Interviewer: The target is a DUF503 domain-containing protein from a Bacillota bacterium.

Target sequence: MIVGVLTMELFFAGACSLKEKRRMVKPLVERLRRRFNVSVAEVAGLDAWQRSTLAVALVGAQQGRVAETLAGILRFVEGQGLGEVTASRVDLY

Starting nanobody, numbered sequentially along the chain: QVQLVESVGGLVQPGDSLRLSCAASGPTSRILVMAWFRQVPGKEREFVSHIYRDGSTKYADSVEGRFTISRDSAKRTVYLQMNTLAPEDTAAYYCAAAKTLLPGGNYYAFFESWGQGTLVTVSS

Here is the predicted structure of the unmutated complex.
């Protein structure tokens, strides 16, 4: 059993308030939940106007399949245009 | 876009050593992991080794103790020193780079830049 976590640091260049940042973060989180069978949360930067840290977790039997899914998630986030991914990491448990 | 160029591989005999190099060019500042993978035709690419920006390394069990990944001081060339080569090491070897911090293992889907590959043949 493998639990994989992808952590992404996001920057929202167009946000000029916390409200504007949240209007970009909320749909991103909702799209992730709809598109993938994963747990997703904003885990840091909740009060930052232009930054957010999202974590995405899933369970699987095979490291390779978990890694493929997390890589697909990263590409999906990059493709949404709702912020720039400035850093990312993968952790296994 | 980062470009990776591997050295020429070779044909060697069992027990021999061979050193591969991978020269990186372009915007390398965001690269967090450099890696070697290998592939036997008809099989999936197999993790061989990672080297991280901090200099730490990871190896597949099948090569640990025999292979060493290293990097020059400018961090533009990555090496794979392959010792005690055996016929099962015959494969195409690929250099790869990622901007995601990855544990050791088969994370080829996260590697955004790849070399063209270089063949290493260990004959009997």
């Amino acid at each position: 059993m493998i639990v994989g976590v992808l952590t992404m640091e996001l920057f929202f260049a167009g946000a000029c308030s916390l409200k504007e940042k949240r209007r970009m973060v909320k749909p991103l989180v909702e799209r992730l939940r709809r598109r993938f069978n994963v747990s997703v949360a904003e885990v840091a930067g909740l009060d930052a106007w232009q930054r957010s840290t999202l974590a995405v977790a899933l369970v699987g039997a095979q490291q390779g399949r978990v890694a493929e899914t997390l890589a697909g998630i990263l590409r999906f986030v990059e493709g949404q245009g709702l912020g720039e991914v400035t850093a990312s990491r993968v952790d296994l448990y | 876009q980062v470009q990776l160029v591997e050295s020429v591989g070779g044909l060697v005999q069992p027990g021999d050593s061979l050193r591969l190099s991978c020269a990186a060019s372009g915007p390398t500042s965001r690269i967090l992991v450099m890696a070697w993978f290998r592939q036997v035709p008809g099989k999936e690419r197999e993790f061989v080794s990672h080297i991280y920006r901090d200099g730490s390394t990871k190896y597949a069990d099948s090569v640990e103790g025999r292979f060493t990944i290293s990097r020059d001081s400018a961090k533009r060339t990555v090496y794979l020193q392959m010792n005690t080569l055996a016929p099962e090491d015959t494969a195409a070897y690929y250099c790869a780079a990622a901007k995601t911090l990855l544990p050791g293992g088969n994370y080829y889907a996260f590697f955004e830049s790849w070399g063209q590959g270089t063949l290493v043949t260990v004959s009997s």

Designer: Every structure and binding effect we discuss is computed rather than measured.

Interviewer: The first design makes Leu101Tyr and Pro103Gly in the binder's CDR3 loop. Leu101 pairs its backbone with target Ser88 and Val90 and touches Arg89, while Pro103 rests on Val90. What happens?

Designer: The pair is predicted to strengthen binding and becomes the baseline. Tyr101 keeps the leucine's contacts, and Gly103 adds a backbone hydrogen bond to target Val90. Glycine has the amide hydrogen that proline lacks, which probably lets the loop pair more fully with this target strand, though neither mutation is tested alone.

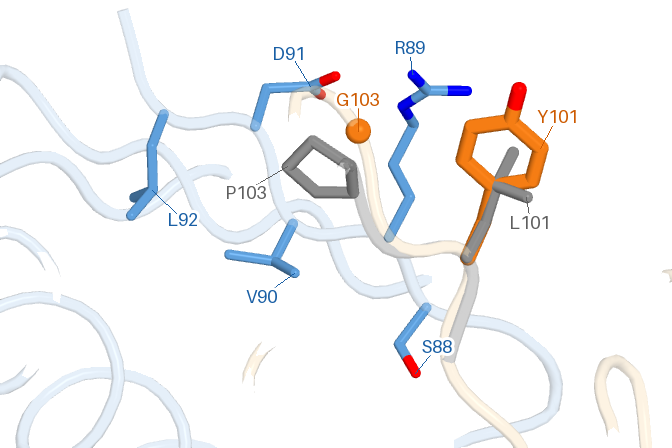
Leu101Tyr and Pro103Gly, with old side chains gray, new ones orange, and target Ser88 through Leu92 blue. Here and below, any dashes link polar atoms that lie close in one sampled model; the text counts only contacts that most of the models share.

Interviewer: What about Tyr101Met and Gly103Pro at those strand-pairing positions, plus Phe111Tyr, where the phenylalanine has no lasting target contact?

Designer: They are predicted to weaken binding greatly. Met101 preserves the tyrosine's contacts and Tyr111 gains none, but Pro103 loses the hydrogen bond to target Val90. That fits a need for the backbone amide.

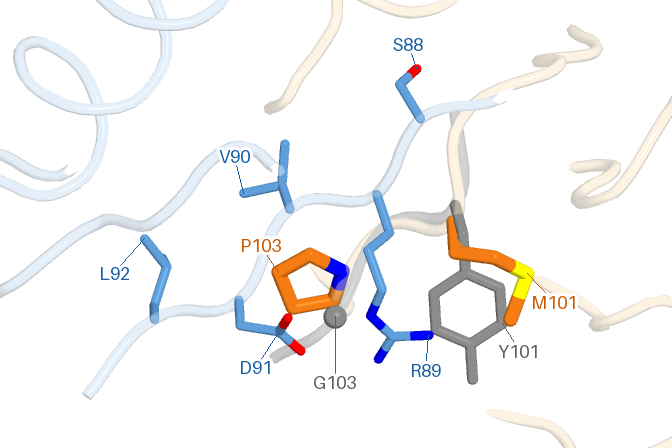
Tyr101Met and Gly103Pro beside target Ser88 through Leu92.

Interviewer: Suppose the same strand-pairing residues change by Tyr101His and Gly103Val, along with Lys99Glu, whose lysine grazes target Ser88?

Designer: Predicted binding is much weaker, and the binder has no reliable placement. Branched valine may not suit the loop shape glycine allows, but the other mutations could also be responsible.

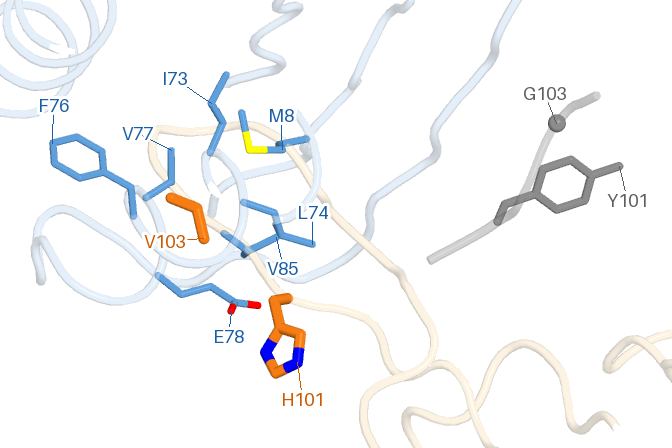
Gly103Val and Tyr101His laid onto the baseline's pose, with target residues including Leu74, Glu78 and Val85.

Interviewer: Take Arg30Phe and Tyr107Phe. Arg30, in CDR1, hydrogen bonds to the backbone of target Val85, and Tyr107 lies against target Ala67, Val90 and Leu92.

Designer: This design is predicted to weaken binding. Phe107 keeps those contacts and adds target Gln63, whereas Phe30 has no stable partner. Losing the arginine's hydrogen bond is a plausible cause.

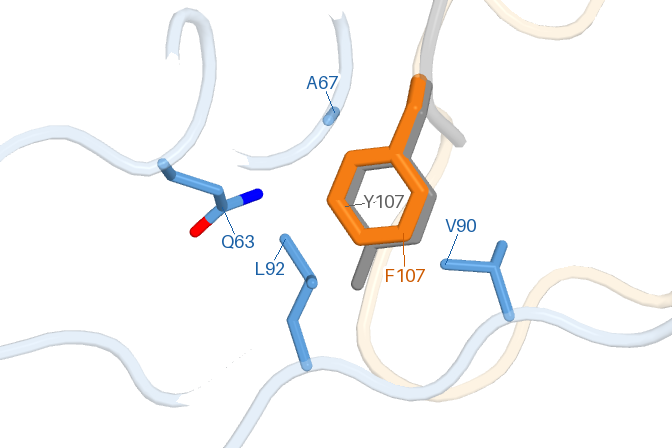
Tyr107Phe near target Gln63, Ala67, Val90 and Leu92.

Interviewer: How do Tyr101Ala and Gly103Trp fare, where the binder follows target Ser88 to Val90?

Designer: They are predicted to weaken binding sharply, leaving no dependable arrangement of the complex. Alanine may give up the packing against target Arg89, while tryptophan may crowd the paired backbones.

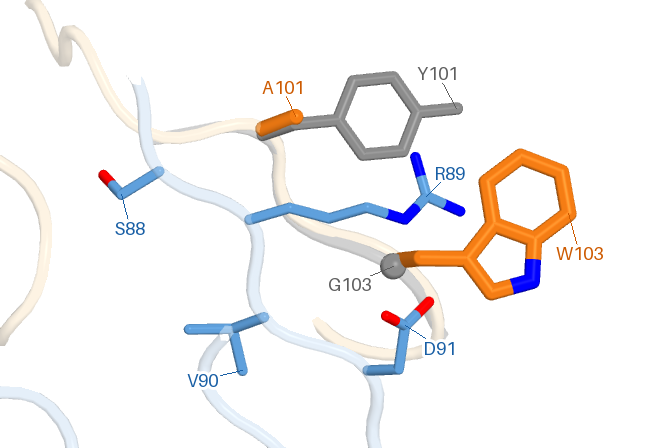
Gly103Trp and Tyr101Ala along target Ser88 through Asp91.

Interviewer: And Arg30Gly with Phe110Ile? Arg30 bonds to target Val85, and Phe110 sits among target Leu6, Ala67, Leu70, Ala71, Leu74 and Val90.

Designer: Binding is expected to weaken greatly, and the new contacts are uncertain. Isoleucine may fill this hydrophobic patch between helix and strand less well than a ring, and glycine cannot replace the arginine's side-chain bond.

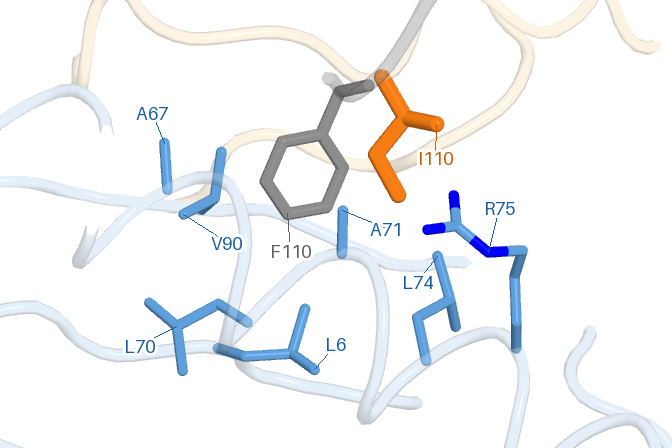
Phe110Ile laid onto the baseline's pose, with target residues including Ala67, Leu70, Leu74 and Val90.

Interviewer: Consider Thr100Ala, Tyr101His and Phe110Met. Thr100 hydrogen bonds to target Ser88 and touches Arg89 and Val90, Tyr101 pairs with that strand, and Phe110 occupies the hydrophobic patch.

Designer: Together they are predicted to weaken binding severely, with no clear docking position. Shrinking side chains and removing the phenylalanine ring may strip away too much packing.

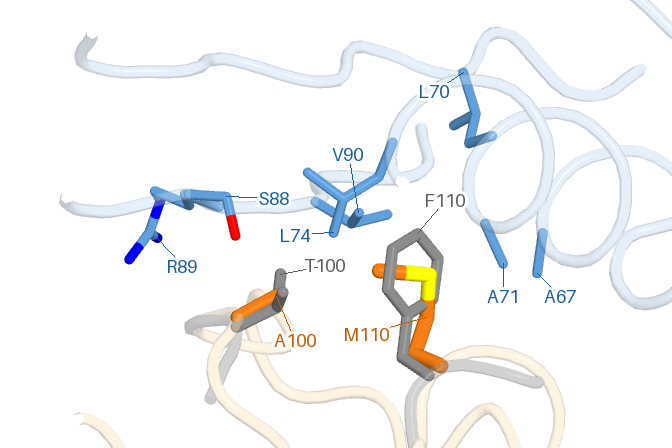
Phe110Met and Thr100Ala with target residues including Leu70, Leu74, Ser88 and Val90.

Interviewer: What of Ala98Thr, Thr100Ile and Tyr107Asn? Ala98 has no regular target contact, Thr100 bonds to target Ser88, and Tyr107 covers target Ala67, Val90 and Leu92.

Designer: These are predicted to strengthen binding, and all three join the baseline. Ile100 gives up the hydrogen bond but reaches target Leu74 while keeping Arg89 and Val90. Asn107 retains only target Ala67, and Thr98 makes no steady contact. Binder Tyr108 gains a hydrogen bond to target Glu68, although Phe110 loses some packing. A better hydrophobic fit at 100 may contribute, but the credit cannot be divided.

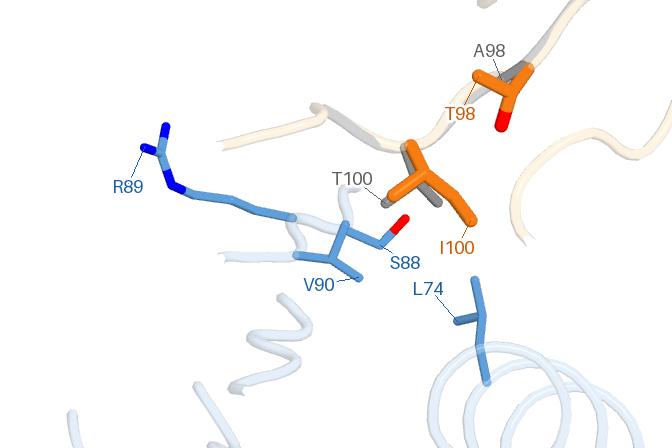
Thr100Ile and Ala98Thr with target Leu74, Ser88, Arg89 and Val90.

Interviewer: From that baseline, what do Leu102Tyr and Glu112Asp do? Leu102 brushes target Val90, and Glu112 has no consistent partner.

Designer: They are predicted to weaken binding greatly, and no trustworthy placement emerges. The sparse original contacts don't explain why.

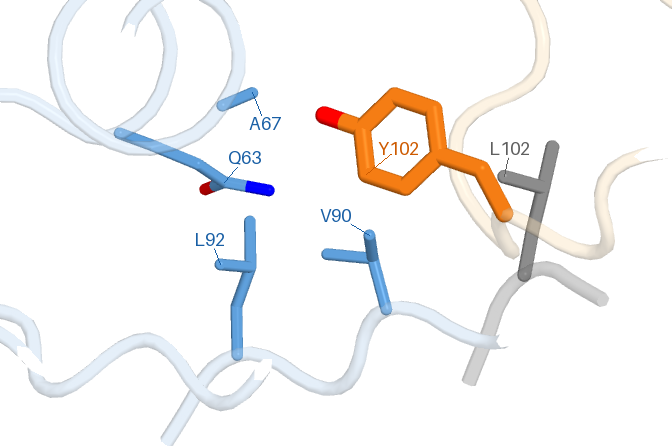
Leu102Tyr with target Gln63, Ala67, Val90 and Leu92.

Interviewer: Next are Tyr101Ile, at the residue lying on target Arg89, and Asn107Trp, at the one touching target Ala67.

Designer: Predicted binding weakens. Ile101 keeps the backbone pairing and the Arg89 contact, while Trp107 hydrogen bonds to target Gln63 and also touches Gly64 and Ala67. The contacts offer no clear reason for the loss, so added contact is no guarantee of improvement.

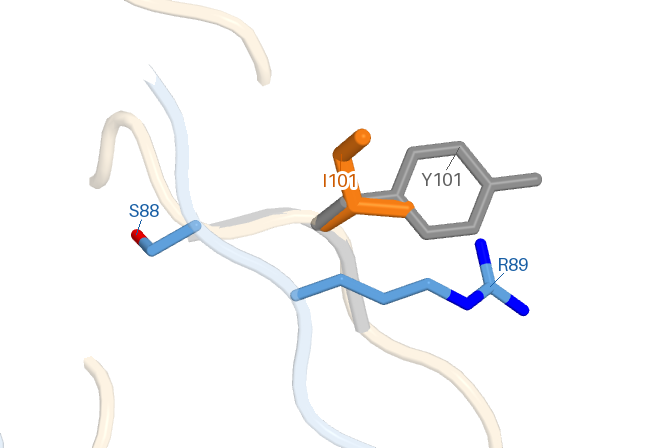
Tyr101Ile beside target Ser88 and Arg89.

Interviewer: How about Arg30Met and Gly105Leu? Arg30 now forms a salt bridge with target Glu84 besides its bond to Val85, and Gly105 skims target Leu92.

Designer: A large weakening is predicted, without a well-defined complex. Methionine cannot supply the arginine's charge or hydrogen bonding, and leucine may restrict a bend in the loop.

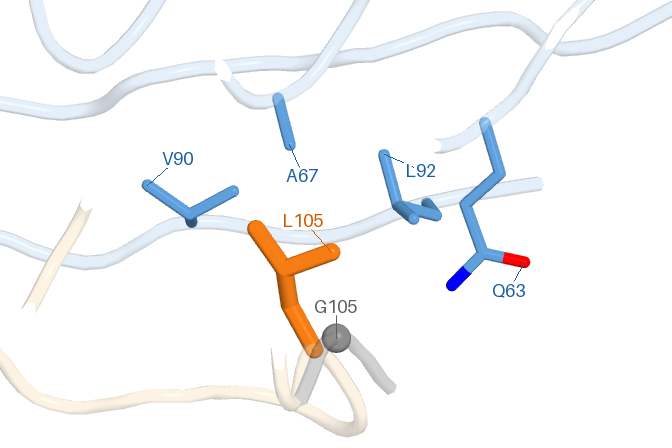
Gly105Leu with target Gln63, Ala67, Val90 and Leu92.

Interviewer: Then Gly104Thr and Ala109Asp? Gly104 lightly touches target Gln63 and Leu92. Ala109 rests on target Glu68, and its backbone bonds to target Arg75.

Designer: The pair is predicted to weaken binding. Thr104 gains a hydrogen bond to the backbone of target Leu92, but Gly103 loses its own bond there. Asp109 puts a negative charge beside target Glu68, which loses its bond to binder Tyr108. Repulsion is a likely contributor.

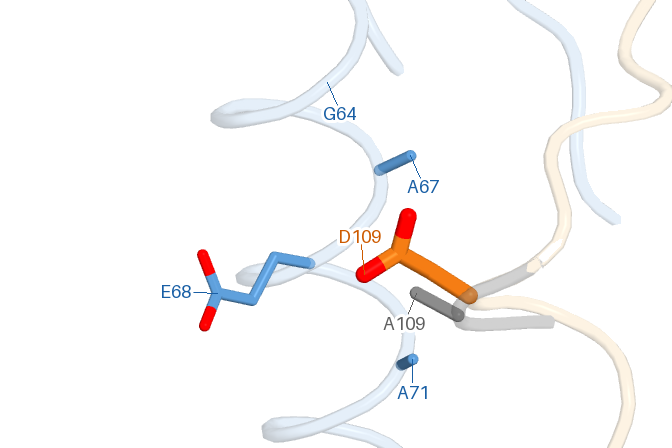
Ala109Asp near target Gly64, Ala67, Glu68 and Ala71.

Interviewer: What if Gly104Trp replaces that lightly touching glycine, and Ile100Gln changes the residue against target Leu74, Arg89 and Val90?

Designer: That is predicted to weaken binding greatly, leaving the binder's position unresolved. Polar glutamine probably suits the hydrophobic site poorly, though the tryptophan could also be hard to accommodate.

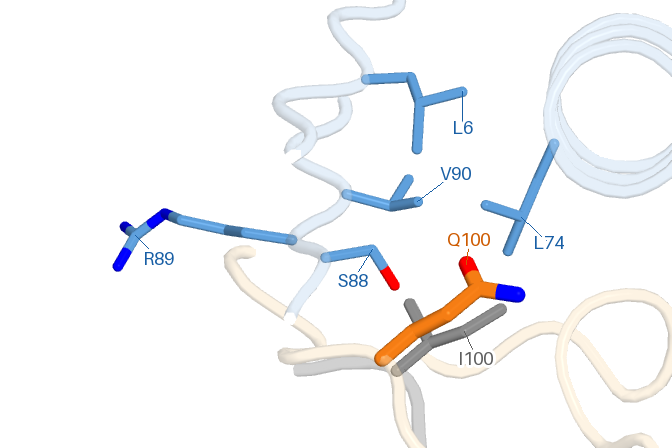
Ile100Gln with target Leu6, Leu74, Ser88, Arg89 and Val90.

Interviewer: Another design combines Ile31Arg, Lys99Leu and Asn106Ser. In this baseline Lys99 forms a salt bridge with target Glu78, while the other two lack steady contacts.

Designer: It is predicted to weaken binding. Leu99 only grazes target Ser88, Ser106 brushes target Gln63, and Arg31 finds no partner. The lysine's salt bridge is gone, as is the one from binder Arg30 to target Glu84, so lost charge pairing may be the cause.

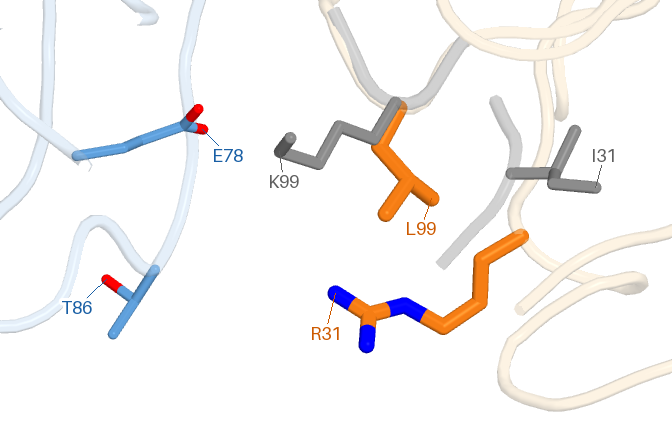
Lys99Leu and Ile31Arg with target Glu78 and Thr86.

Interviewer: And Ile100Tyr with Tyr101Leu, where isoleucine reaches target Leu74 and tyrosine lies along target Arg89?

Designer: Modelled binding is far weaker, with no reliable contacts to inspect. Tyrosine may be too large at 100, or the ring may be missed at 101.

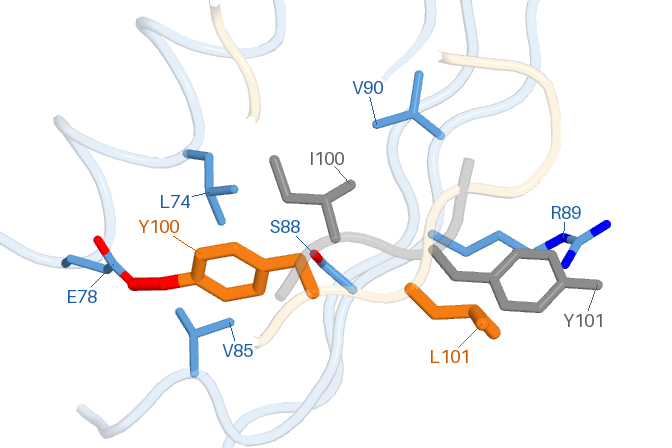
Ile100Tyr and Tyr101Leu with target residues including Leu74, Ser88, Arg89 and Val90.

Interviewer: What follows from Ile100Thr, Gly103Pro and Tyr108Phe? Ile100 meets target Leu74, Gly103 pairs with the backbones of target Val90 and Leu92, and Tyr108 bonds to target Glu68.

Designer: They are predicted to weaken binding sharply, and the complex has no settled geometry. Proline removes an amide hydrogen, phenylalanine a hydroxyl, and threonine some hydrophobic surface. The starting binder accommodates both Thr100 and Pro103, so the combination probably matters.

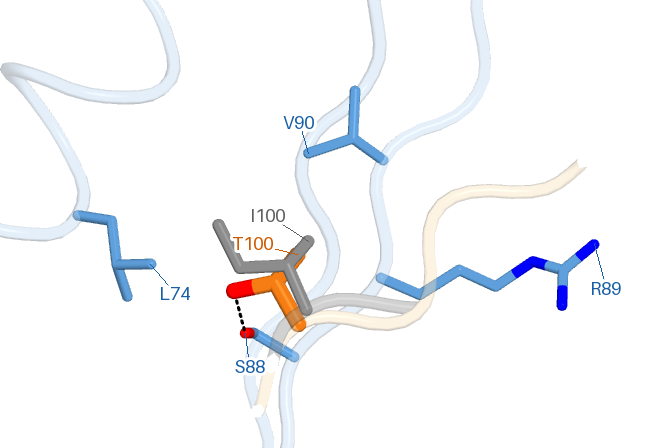
Ile100Thr with target Leu74, Ser88, Arg89 and Val90.

Interviewer: Consider Ile100Phe, Tyr101Phe and Phe111Tyr. The first two positions both touch target Arg89, and Phe111 now just reaches target Arg75.

Designer: Binding is predicted to weaken greatly, with no convincing placement. As with tyrosine, a ring at 100 may be too bulky, although both designs also change Tyr101.

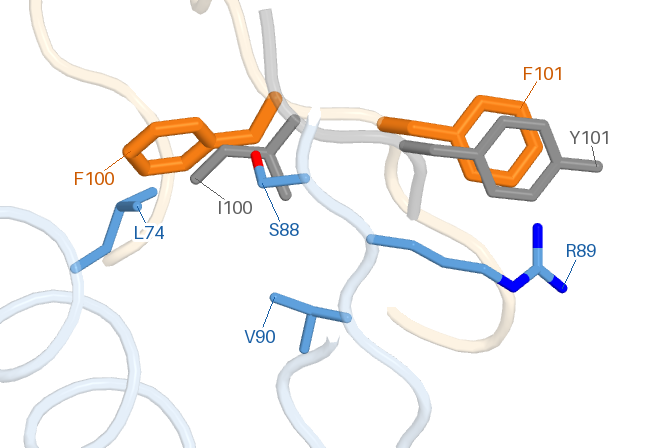
Tyr101Phe and Ile100Phe with target Leu74, Ser88, Arg89 and Val90.

Interviewer: How do Leu102Ile, Tyr108Asp and Phe110Gln fare? Leu102 grazes target Val90, Tyr108 bonds to target Glu68, and Phe110 lies against target Ala67, Val90 and Leu92.

Designer: The prediction is much weaker binding and an uncertain interface. Aspartate could repel target Glu68, and glutamine would bring a polar group to a hydrophobic surface.

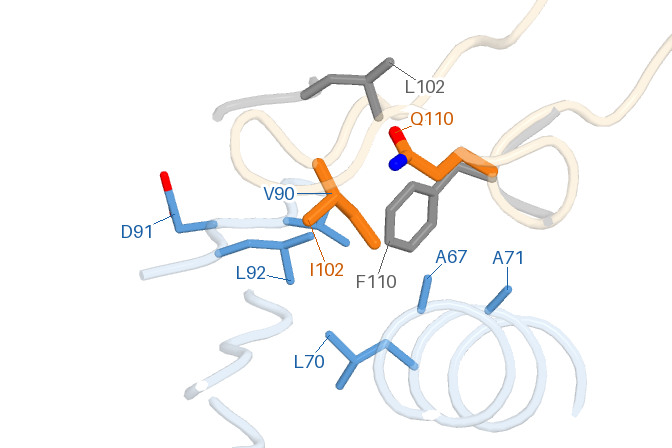
Phe110Gln and Leu102Ile laid onto the baseline's pose, with target residues including Ala67, Leu70, Val90 and Leu92.

Interviewer: What about Val33Thr, Leu102Ile and Gly104Arg? Val33, in CDR1, has no stable target contact, Leu102 brushes target Val90, and Gly104 skims target Gln63 and Leu92.

Designer: This design is predicted to strengthen binding and becomes the baseline. Arg104 uses its backbone to hydrogen bond with target Asp91 and the backbone of Leu92, and it packs against Leu92 and Tyr93. Thr33 and Ile102 add no contacts. The backbone of binder Asn106 gains a bond to target Gln63, while Gly103 loses its bond to target Leu92 and Arg30 its salt bridge. Extending the interface along the strand may outweigh those losses, though the arginine is not tested alone.

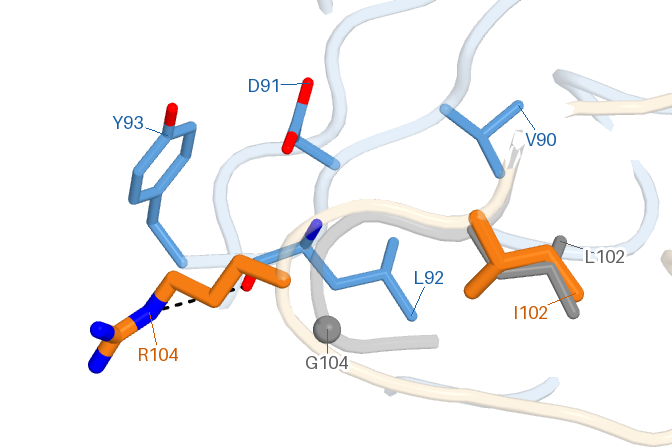
Gly104Arg and Leu102Ile along target Val90 through Tyr93.

Interviewer: Which design is best overall?

Designer: That one, which is predicted to bind far more strongly than the starting nanobody. It carries Val33Thr, Ala98Thr, Thr100Ile, Leu101Tyr, Leu102Ile, Pro103Gly, Gly104Arg and Tyr107Asn.

Final sequence: QVQLVESVGGLVQPGDSLRLSCAASGPTSRILTMAWFRQVPGKEREFVSHIYRDGSTKYADSVEGRFTISRDSAKRTVYLQMNTLAPEDTAAYYCAATKIYIGRGNNYAFFESWGQGTLVTVSS

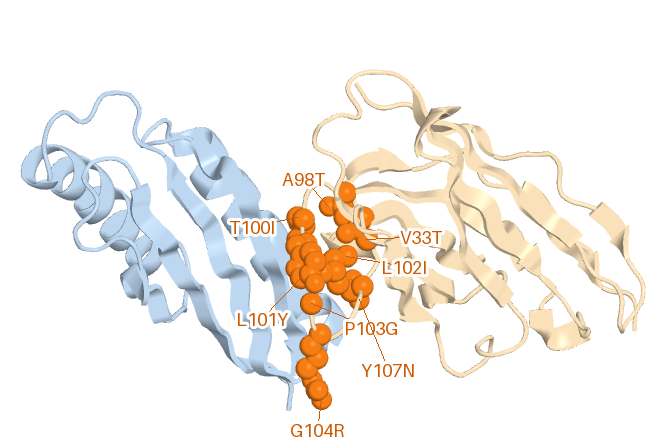
The final complex, with the target pale blue, the binder pale orange, and side chains that differ from the start as orange spheres.

Interviewer: So what does this target want from a binder?

Designer: The predictions favor a CDR3 that pairs its backbone with the target strand from Ser88 to Leu92. That pairing runs through binder Tyr101, which also lies on target Arg89, a flexible Gly103, and Arg104, which reaches target Tyr93. They also favor hydrophobic side chains between that strand and the helix, with a branched isoleucine at binder position 100 and a phenylalanine ring at 110. At the edges, they favor a positive Lys99 opposite target Glu78, a small, uncharged Ala109 beside target Glu68, and a modest Asn107 against target Ala67.

They disfavor designs with proline or larger side chains at 103, rings or glutamine at 100, nonaromatic residues at 110, or acidic residues near target Glu68. Every design replacing binder Arg30 also fares worse. Because the mutations always come in groups, each of these preferences remains an inference.